Side-chain replacements in a minibinder against an acyl-CoA thioester hydrolase

The target was an acyl-CoA thioester hydrolase from Micrococcaceae, with the sequence: MSGGVFECPVPVRWSDQDANGHVNNARVVTLLEEIRIAAYLAWLDSTPDSGLPRVVRTLTVDFRRAVHHRGALTGRLWVSRIGGSSFVMQHALVQDGIPVVTAEATVVQLEPDHSRSRPLEADLRGILESVHRPGVTAAADARPTTDSTD

The starting design was a 69-residue minibinder, with the sequence: NEELERLQRELERLQRLRQLYGQAIQQLAANGDDGGLAAARRIRRKINERIEKVQRRIAEVIAEMRARQ

Predicted structure:
């Protein structure tokens, strides 16, 4: 895939909203996880339960604007860094053309007993390379180009 | 059996996600969003493929439990 960005529609249930019609922040974190699941399903045949454990070691989320349950919600996902046993995934939620949430997750491949990290499997590494945008973060990619920030 | 319980939880999660994507497909089709519709259908196909794999593994685990002493 050229460009190295996974995109998907992100379904939002009506029950995810608060009284103001906004998706609460805890549910946004769930949406981000669902983007990752959709990406893994598109990229890999195996599931996390059929292979070695991968865990999110850190997750940083920037809630830039409220997420409304109405309006098109699109998830974007790519890899900004690939290490020996870890990689960093960048997420953007875009609603009606506006980046409303960005996020960065560091994911670590572990041994089955969780005792230590281990090298990324070759098939996974190959797929991560195909979606690799070195150093491109969701926060930087989402910033307006000029004066809309005043 | 821990493996069986994990597989059953995964199956439930996948079935819920499939239902959500089915709803998204209906909405995208009604809105005429051809790109989003194609993406949602592809994701639902992958969810279905994974569900089939999980169901097969569940059946294997059950058969293994019945065959053991």
């Amino acid at each position: 895939m050229s460009g190295g960005v996974f995109e998907c529609p992100v379904p939002v249930r009506w029950s995810d909203q608060d009284a103001n019609g906004h998706v609460n922040n805890a549910r946004v974190v769930t949406l981000l996880e669902e983007i990752r699941i959709a990406a893994y399903l598109a990229w890999l045949d195996s599931t996390p339960d059929s292979g070695l454990p991968r865990v999110v070691r850190t997750l940083t989320v920037d809630f830039r604007r409220a997420v409304h349950h109405r309006g098109a919600l699109t998830g974007r996902l790519w890899v900004s860094r690939i290490g020996g046993s870890s990689f960093v995934m960048q997420h953007a939620l875009v609603q009606d053309g506006i980046p409303v949430v960005t996020a960065e997750a560091t994911v670590v491949q572990l041994e089955p007993d969780h005792s230590r990290s281990r090298p990324l499997e070759a098939d996974l590494r190959g797929i991560l390379e195909s979606v690799h945008r070195p150093g491109v973060t969701a926060a930087a990619d989402a910033r307006p180009t000029t004066d809309s920030t005043d | 059996n821990e493996e069986l319980e994990r597989l059953q939880r995964e199956l439930e999660r996948l079935q819920r996600l499939r239902q959500l994507y089915g709803q998204a497909i209906q909405q995208l089709a009604a809105n005429g969003d051809d790109g989003g519709l194609a993406a949602a259908r592809r994701i639902r196909r992958k969810i279905n493929e994974r569900i089939e794999k999980v169901q097969r593994r569940i059946a294997e685990v059950i058969a293994e439990m019945r065959a053991r002493q």

All structures and binding effects described here were computed rather than measured.

The first candidate changed binder Arg6 to Trp, Leu17 to Tyr and Arg42 to Lys. Leu17, on the first helix, lay against target Glu34 and Ile37, while neither arginine had a lasting contact. Predicted binding came out weaker than for the reference, the best design so far and at this stage the starting one. No reliable bound arrangement emerged, but tyrosine may have fitted poorly against the target helix.

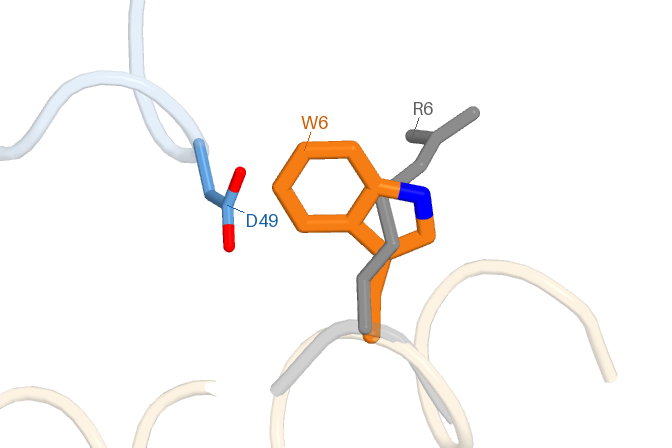
Arg6 to Trp near target Asp49, overlaid on the reference pose, with the old side chain gray, the new one orange and target residues blue. Only one of the repeated predictions is pictured each time, with dashes for its possible hydrogen bonds; some don't hold up in repeat predictions, and the text doesn't count them.

The second candidate combined Leu17 to Ala, Leu20 to Tyr and Ile47 to Phe. Besides the Leu17 contacts, this involved Leu20 resting on target Pro11 and Arg13, and Ile47 grazing target Leu41. The expected effect on affinity was detrimental. The binder could not be placed with confidence, and lost nonpolar surface at position 17 was one possible cause.

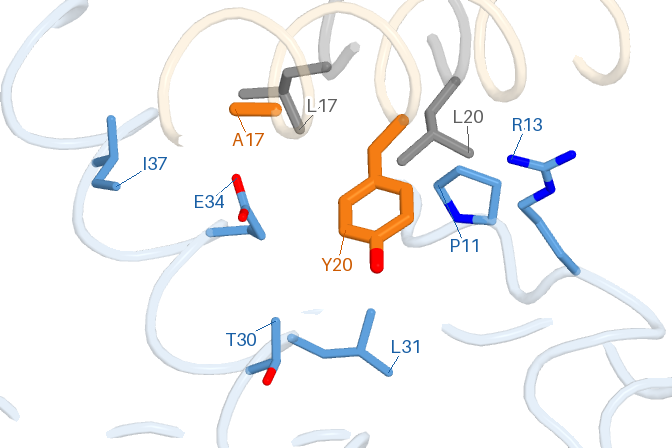
Leu20 to Tyr and Leu17 to Ala, with target Pro11, Arg13, Glu34 and Ile37.

Next, Arg6 to Trp and Leu17 to Phe accompanied Ile43 to Gln on the second helix, where isoleucine had met target Cys8 and Ala38. This candidate was modelled as a compromised binder. Its contacts were uncertain, although a polar amide would plausibly suit that nonpolar patch less well.

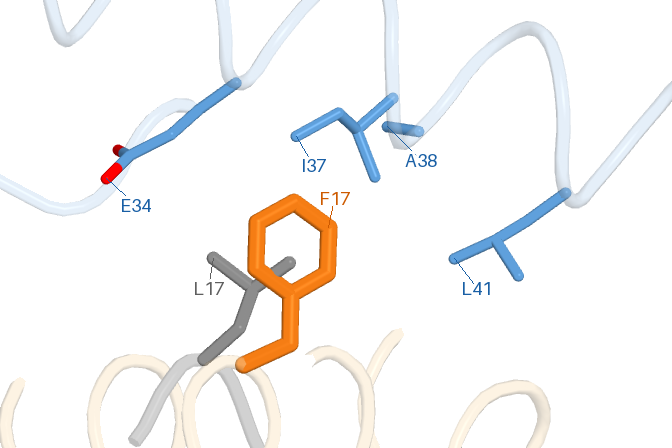
Leu17 to Phe, with target Glu34, Ile37, Ala38 and Leu41.

Ala40 to Ser, Lys46 to Arg and Arg50 to Tyr all fell on the second helix. Ala40 had brushed target Pro9, while Lys46 and Arg50 leaned on target Ala42 and Leu41, respectively. Computed binding came out weaker than for the reference, and no dependable structure was available to explain why.

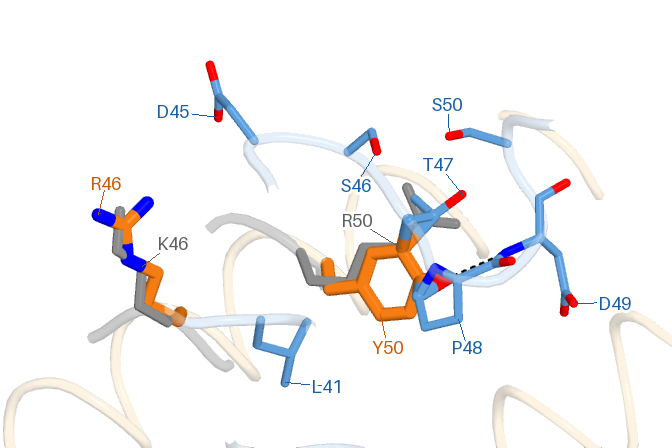
Arg50 to Tyr and Lys46 to Arg, with target Leu41 and the loop from Asp45 to Ser50.

The fifth candidate paired Glu10 to Tyr with Tyr21 to His on the first helix. Glu10 had sat near the like charge of target Asp49, and Tyr21 had touched target Pro11 while hydrogen bonding to the backbone of target Pro9. The predicted effect on affinity was unfavorable. The pose was unresolved, but losing the larger ring may have outweighed any relief of repulsion.

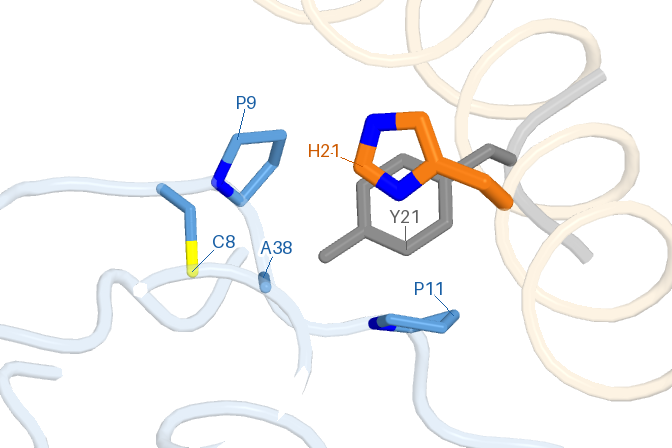
Tyr21 to His, with target Cys8, Pro9, Pro11 and Ala38.

Ala24 to Val and Ile47 to Lys altered residues that only skimmed target Pro11 and Leu41, respectively. This candidate behaved in the prediction as a poorer binder and had no settled placement. Either a branched side chain near the proline or a charge near the leucine could have contributed.

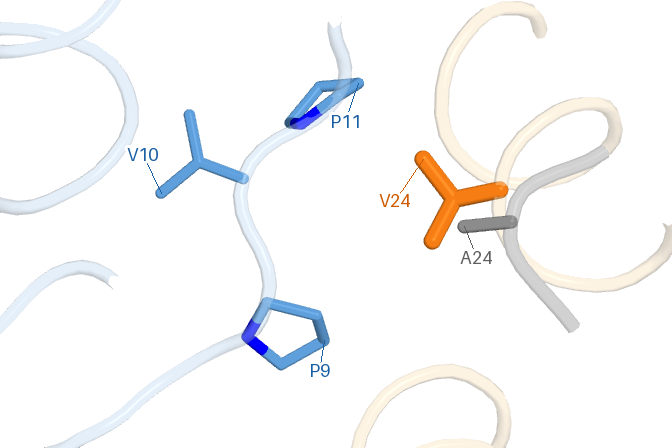
Ala24 to Val, with target Pro9, Val10 and Pro11.

Glu10 to Ser, near target Asp49, was then combined with Leu28 to Pro, where leucine had covered target Pro9. Modelled binding came out weaker than for the reference. The complex was poorly defined, but proline lacks a backbone amide hydrogen and may have disturbed the first helix.

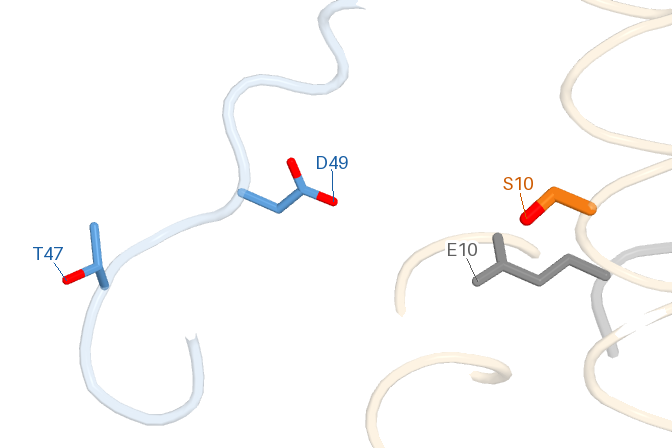
Glu10 to Ser, with target Thr47 and Asp49.

The eighth candidate carried Tyr21 to Phe, Leu28 to Lys and Ala39 to Trp, all at positions that had contacted target Pro9. The expected effect on affinity was detrimental. No trustworthy contacts could be assigned, though adding charge and bulk around a small nonpolar ring was a plausible liability.

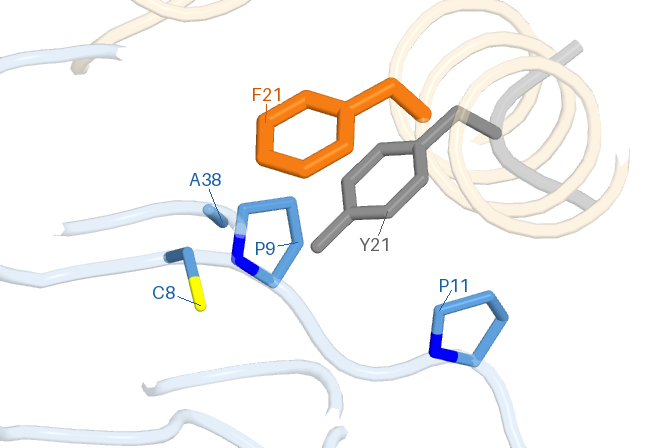
Tyr21 to Phe, with target Cys8, Pro9, Pro11 and Ala38.

Glu10 to Met, Leu20 to Gln and Gln23 to Arg followed. Glu10 had neighbored target Asp49, Leu20 had rested on target Pro11 and Arg13, and Gln23 had just reached that same arginine. The candidate was modelled as a severely compromised binder. Its placement was uncertain, but it may have suffered from polarity at position 20 or from a positive charge facing target Arg13.

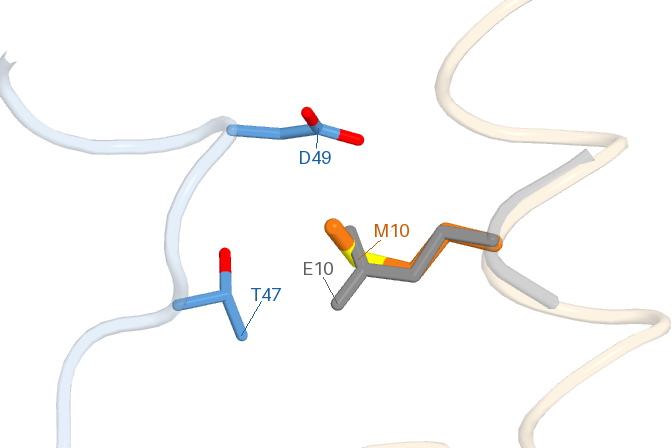
Glu10 to Met, overlaid on the reference pose, with target Thr47 and Asp49.

The tenth candidate joined Tyr21 to Phe, Gln23 to Glu and Asn31 to Arg. Tyr21 had bonded to the backbone of target Pro9, Gln23 had grazed target Arg13, and Asn31 had no regular partner. Predicted binding came out far stronger, and this candidate became the reference, carrying all three replacements forward.

Phe21 now lay against target Cys8 and Ala38, Glu23 contacted target Pro11 and formed a salt bridge with target Arg13, and Arg31 brushed target Ala72. Elsewhere, binder Glu10 gained a hydrogen bond to target Thr47 and binder Arg13 a salt bridge to target Asp49, while Leu20 lost contact with target Arg13. Charge pairing and a better seated ring were likely contributors, though neither was isolated. Phe21 had also appeared in the eighth candidate, so its companions evidently mattered.

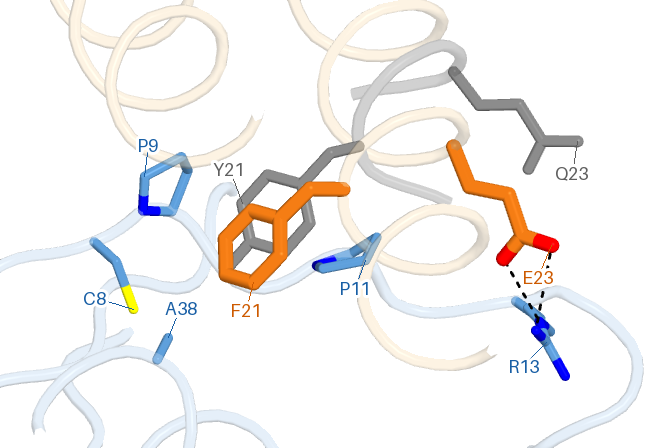
Tyr21 to Phe and Gln23 to Glu, with target Cys8, Pro9, Pro11, Arg13 and Ala38.

On this background came Glu10 to Asp and Ala24 to Arg. Glu10 had hydrogen bonded to target Thr47 and Ser50, and Ala24 had sat against target Pro11. The computed effect on affinity was strongly detrimental. No credible pose was obtained, but aspartate may have been too short to reach the loop, or arginine too large beside the proline.

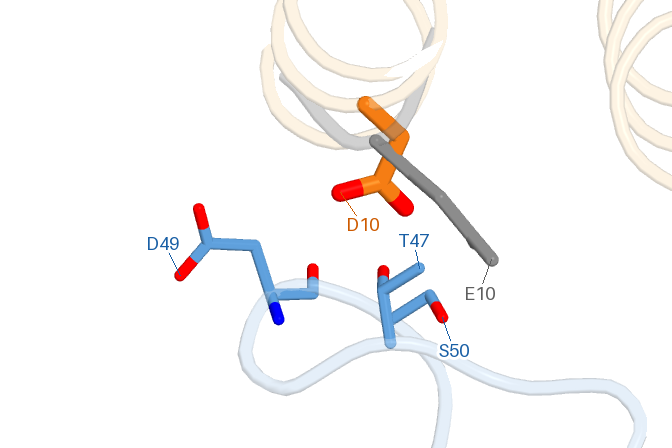
Glu10 to Asp, with target Thr47, Asp49 and Ser50.

Arg9 to Asn and Arg31 to Ala replaced residues in light contact with target Asp49 and Ala72, respectively. This candidate behaved as a weaker binder in the prediction. Asn9 still grazed target Asp49, whereas Ala31 had no lasting contact. These small differences explained little, although a loss of longer-range electrostatic attraction was possible.

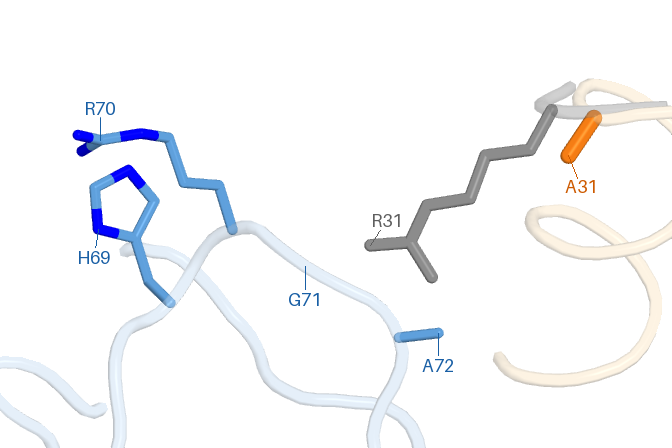
Arg31 to Ala, with target His69, Arg70, Gly71 and Ala72.

The thirteenth candidate combined Gln19 to Ala with Leu20 to Phe. Gln19 had skimmed target Arg13, and Leu20 had lain against target Pro11 and Glu34. Predicted binding came out stronger, and both replacements passed into the new reference. Ala19 made no stable contact, while Phe20 kept the leucine's partners and added target Leu31 and Ile35. The larger ring probably filled this nonpolar patch more fully, although it was not tested alone.

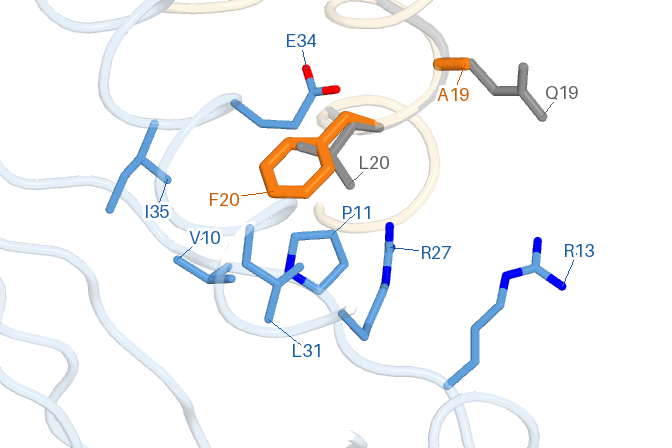
Leu20 to Phe and Gln19 to Ala, with target Pro11, Arg13, Leu31, Glu34 and Ile35.

Glu12 to Ala, Arg44 to Tyr and Lys46 to Arg came next. Of the old residues, only Lys46 had consistently touched the target, at Leu41. Essentially no effect on affinity was expected, and the reference was retained. Ala12 and Tyr44 stayed out of contact, and Arg46 added a hydrogen bond to the backbone of target Leu41. Binder Arg6 also bonded to the backbone of target Asp49, but Ile43 lost touch with target Phe6, so gains and losses may have cancelled.

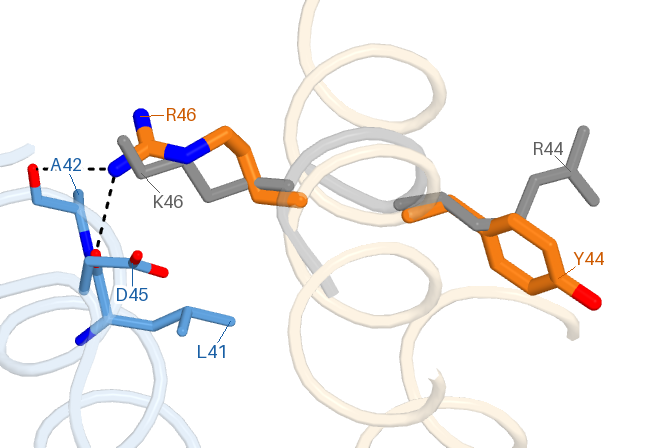
Lys46 to Arg and Arg44 to Tyr, with target Leu41, Ala42 and Asp45.

Another candidate changed binder Arg9 to Met, Arg13 to Ile and Ala40 to Arg. Binder Arg13 had formed salt bridges with target Glu33 and Asp49 while lying along target Ile37 and Pro48. Arg9 and Ala40 had merely brushed target Asp49 and Pro9. The candidate was modelled as a much poorer binder, without a well-defined pose. Removal of the bridging charge was a likely cause, though the other replacements could not be excluded.

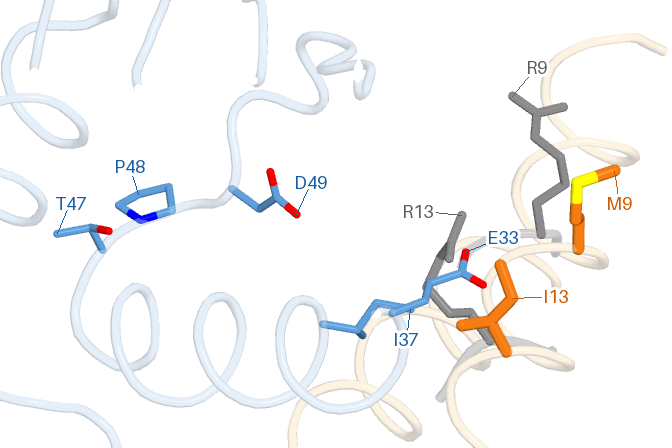
Arg13 to Ile and Arg9 to Met, with target Glu33, Ile37, Pro48 and Asp49.

The sixteenth candidate carried Leu14 to Met, Gln27 to Arg and Ala40 to Leu. Leu14 had touched target Thr47, Gln27 had rested on target Pro11 while bonding to the backbone of target Val12, and Ala40 had grazed target Pro9. The predicted effect on affinity was strongly detrimental. Met14 added contact with target Leu41 and Leu40 pressed on target Pro9, while Arg27 kept the backbone bond but left Pro11. Binder Glu10 also lost its bond to target Ser50, and Phe20 its contact with target Ile35, suggesting that the longer side chains had unsettled the wider fit.

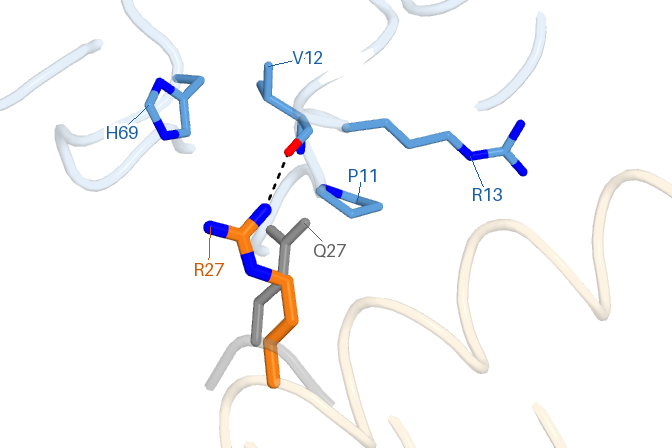
Gln27 to Arg, with target Pro11, Val12, Arg13 and His69.

The best design overall was the thirteenth candidate, which carried Gln19 to Ala, Leu20 to Phe, Tyr21 to Phe, Gln23 to Glu and Asn31 to Arg. It had a confidently modelled interface and was predicted to bind far better than the start. Its sequence was: NEELERLQRELERLQRLRAFFGEAIQQLAARGDDGGLAAARRIRRKINERIEKVQRRIAEVIAEMRARQ

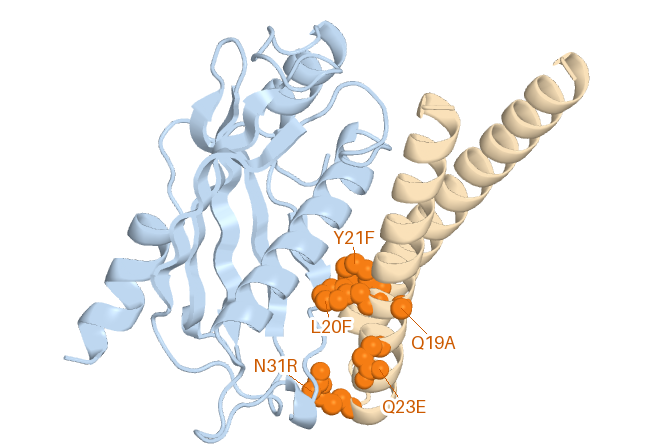
The final complex, with the target pale blue, the binder pale orange and side chains differing from the start as orange spheres.

The predictions favored an interface carried mainly by the first helix, with a nonpolar center. Leu17 faced target Ile37 and Ala38, Phe20 reached target Pro11, Leu31 and Ile35, and Phe21 met target Cys8 and Ala38. A small Ala24 and a nonpolar Leu28 covered target Pro11 and Pro9. From the second helix, Ile43 contacted target Phe6 and Cys8, while Lys46 and Arg50 lay against target Leu41.

Around this center, the predictions favored complementary polar groups: Glu10 bonding to target Thr47 and Ser50, binder Arg13 bridging target Glu33 and Asp49, Gln27 bonding to the backbone of target Val12, and Lys53 pairing with target Asp45. Glutamate at position 23 appeared to suit target Arg13, although their salt bridge was absent from the final model. Candidates fared worse when they replaced binder Glu10, Arg13 or Leu17, enlarged Ala24 or Ala40, put glutamine at position 20 or 43, or put lysine or proline at position 28. Because every candidate combined replacements, these preferences remained inferences about individual positions.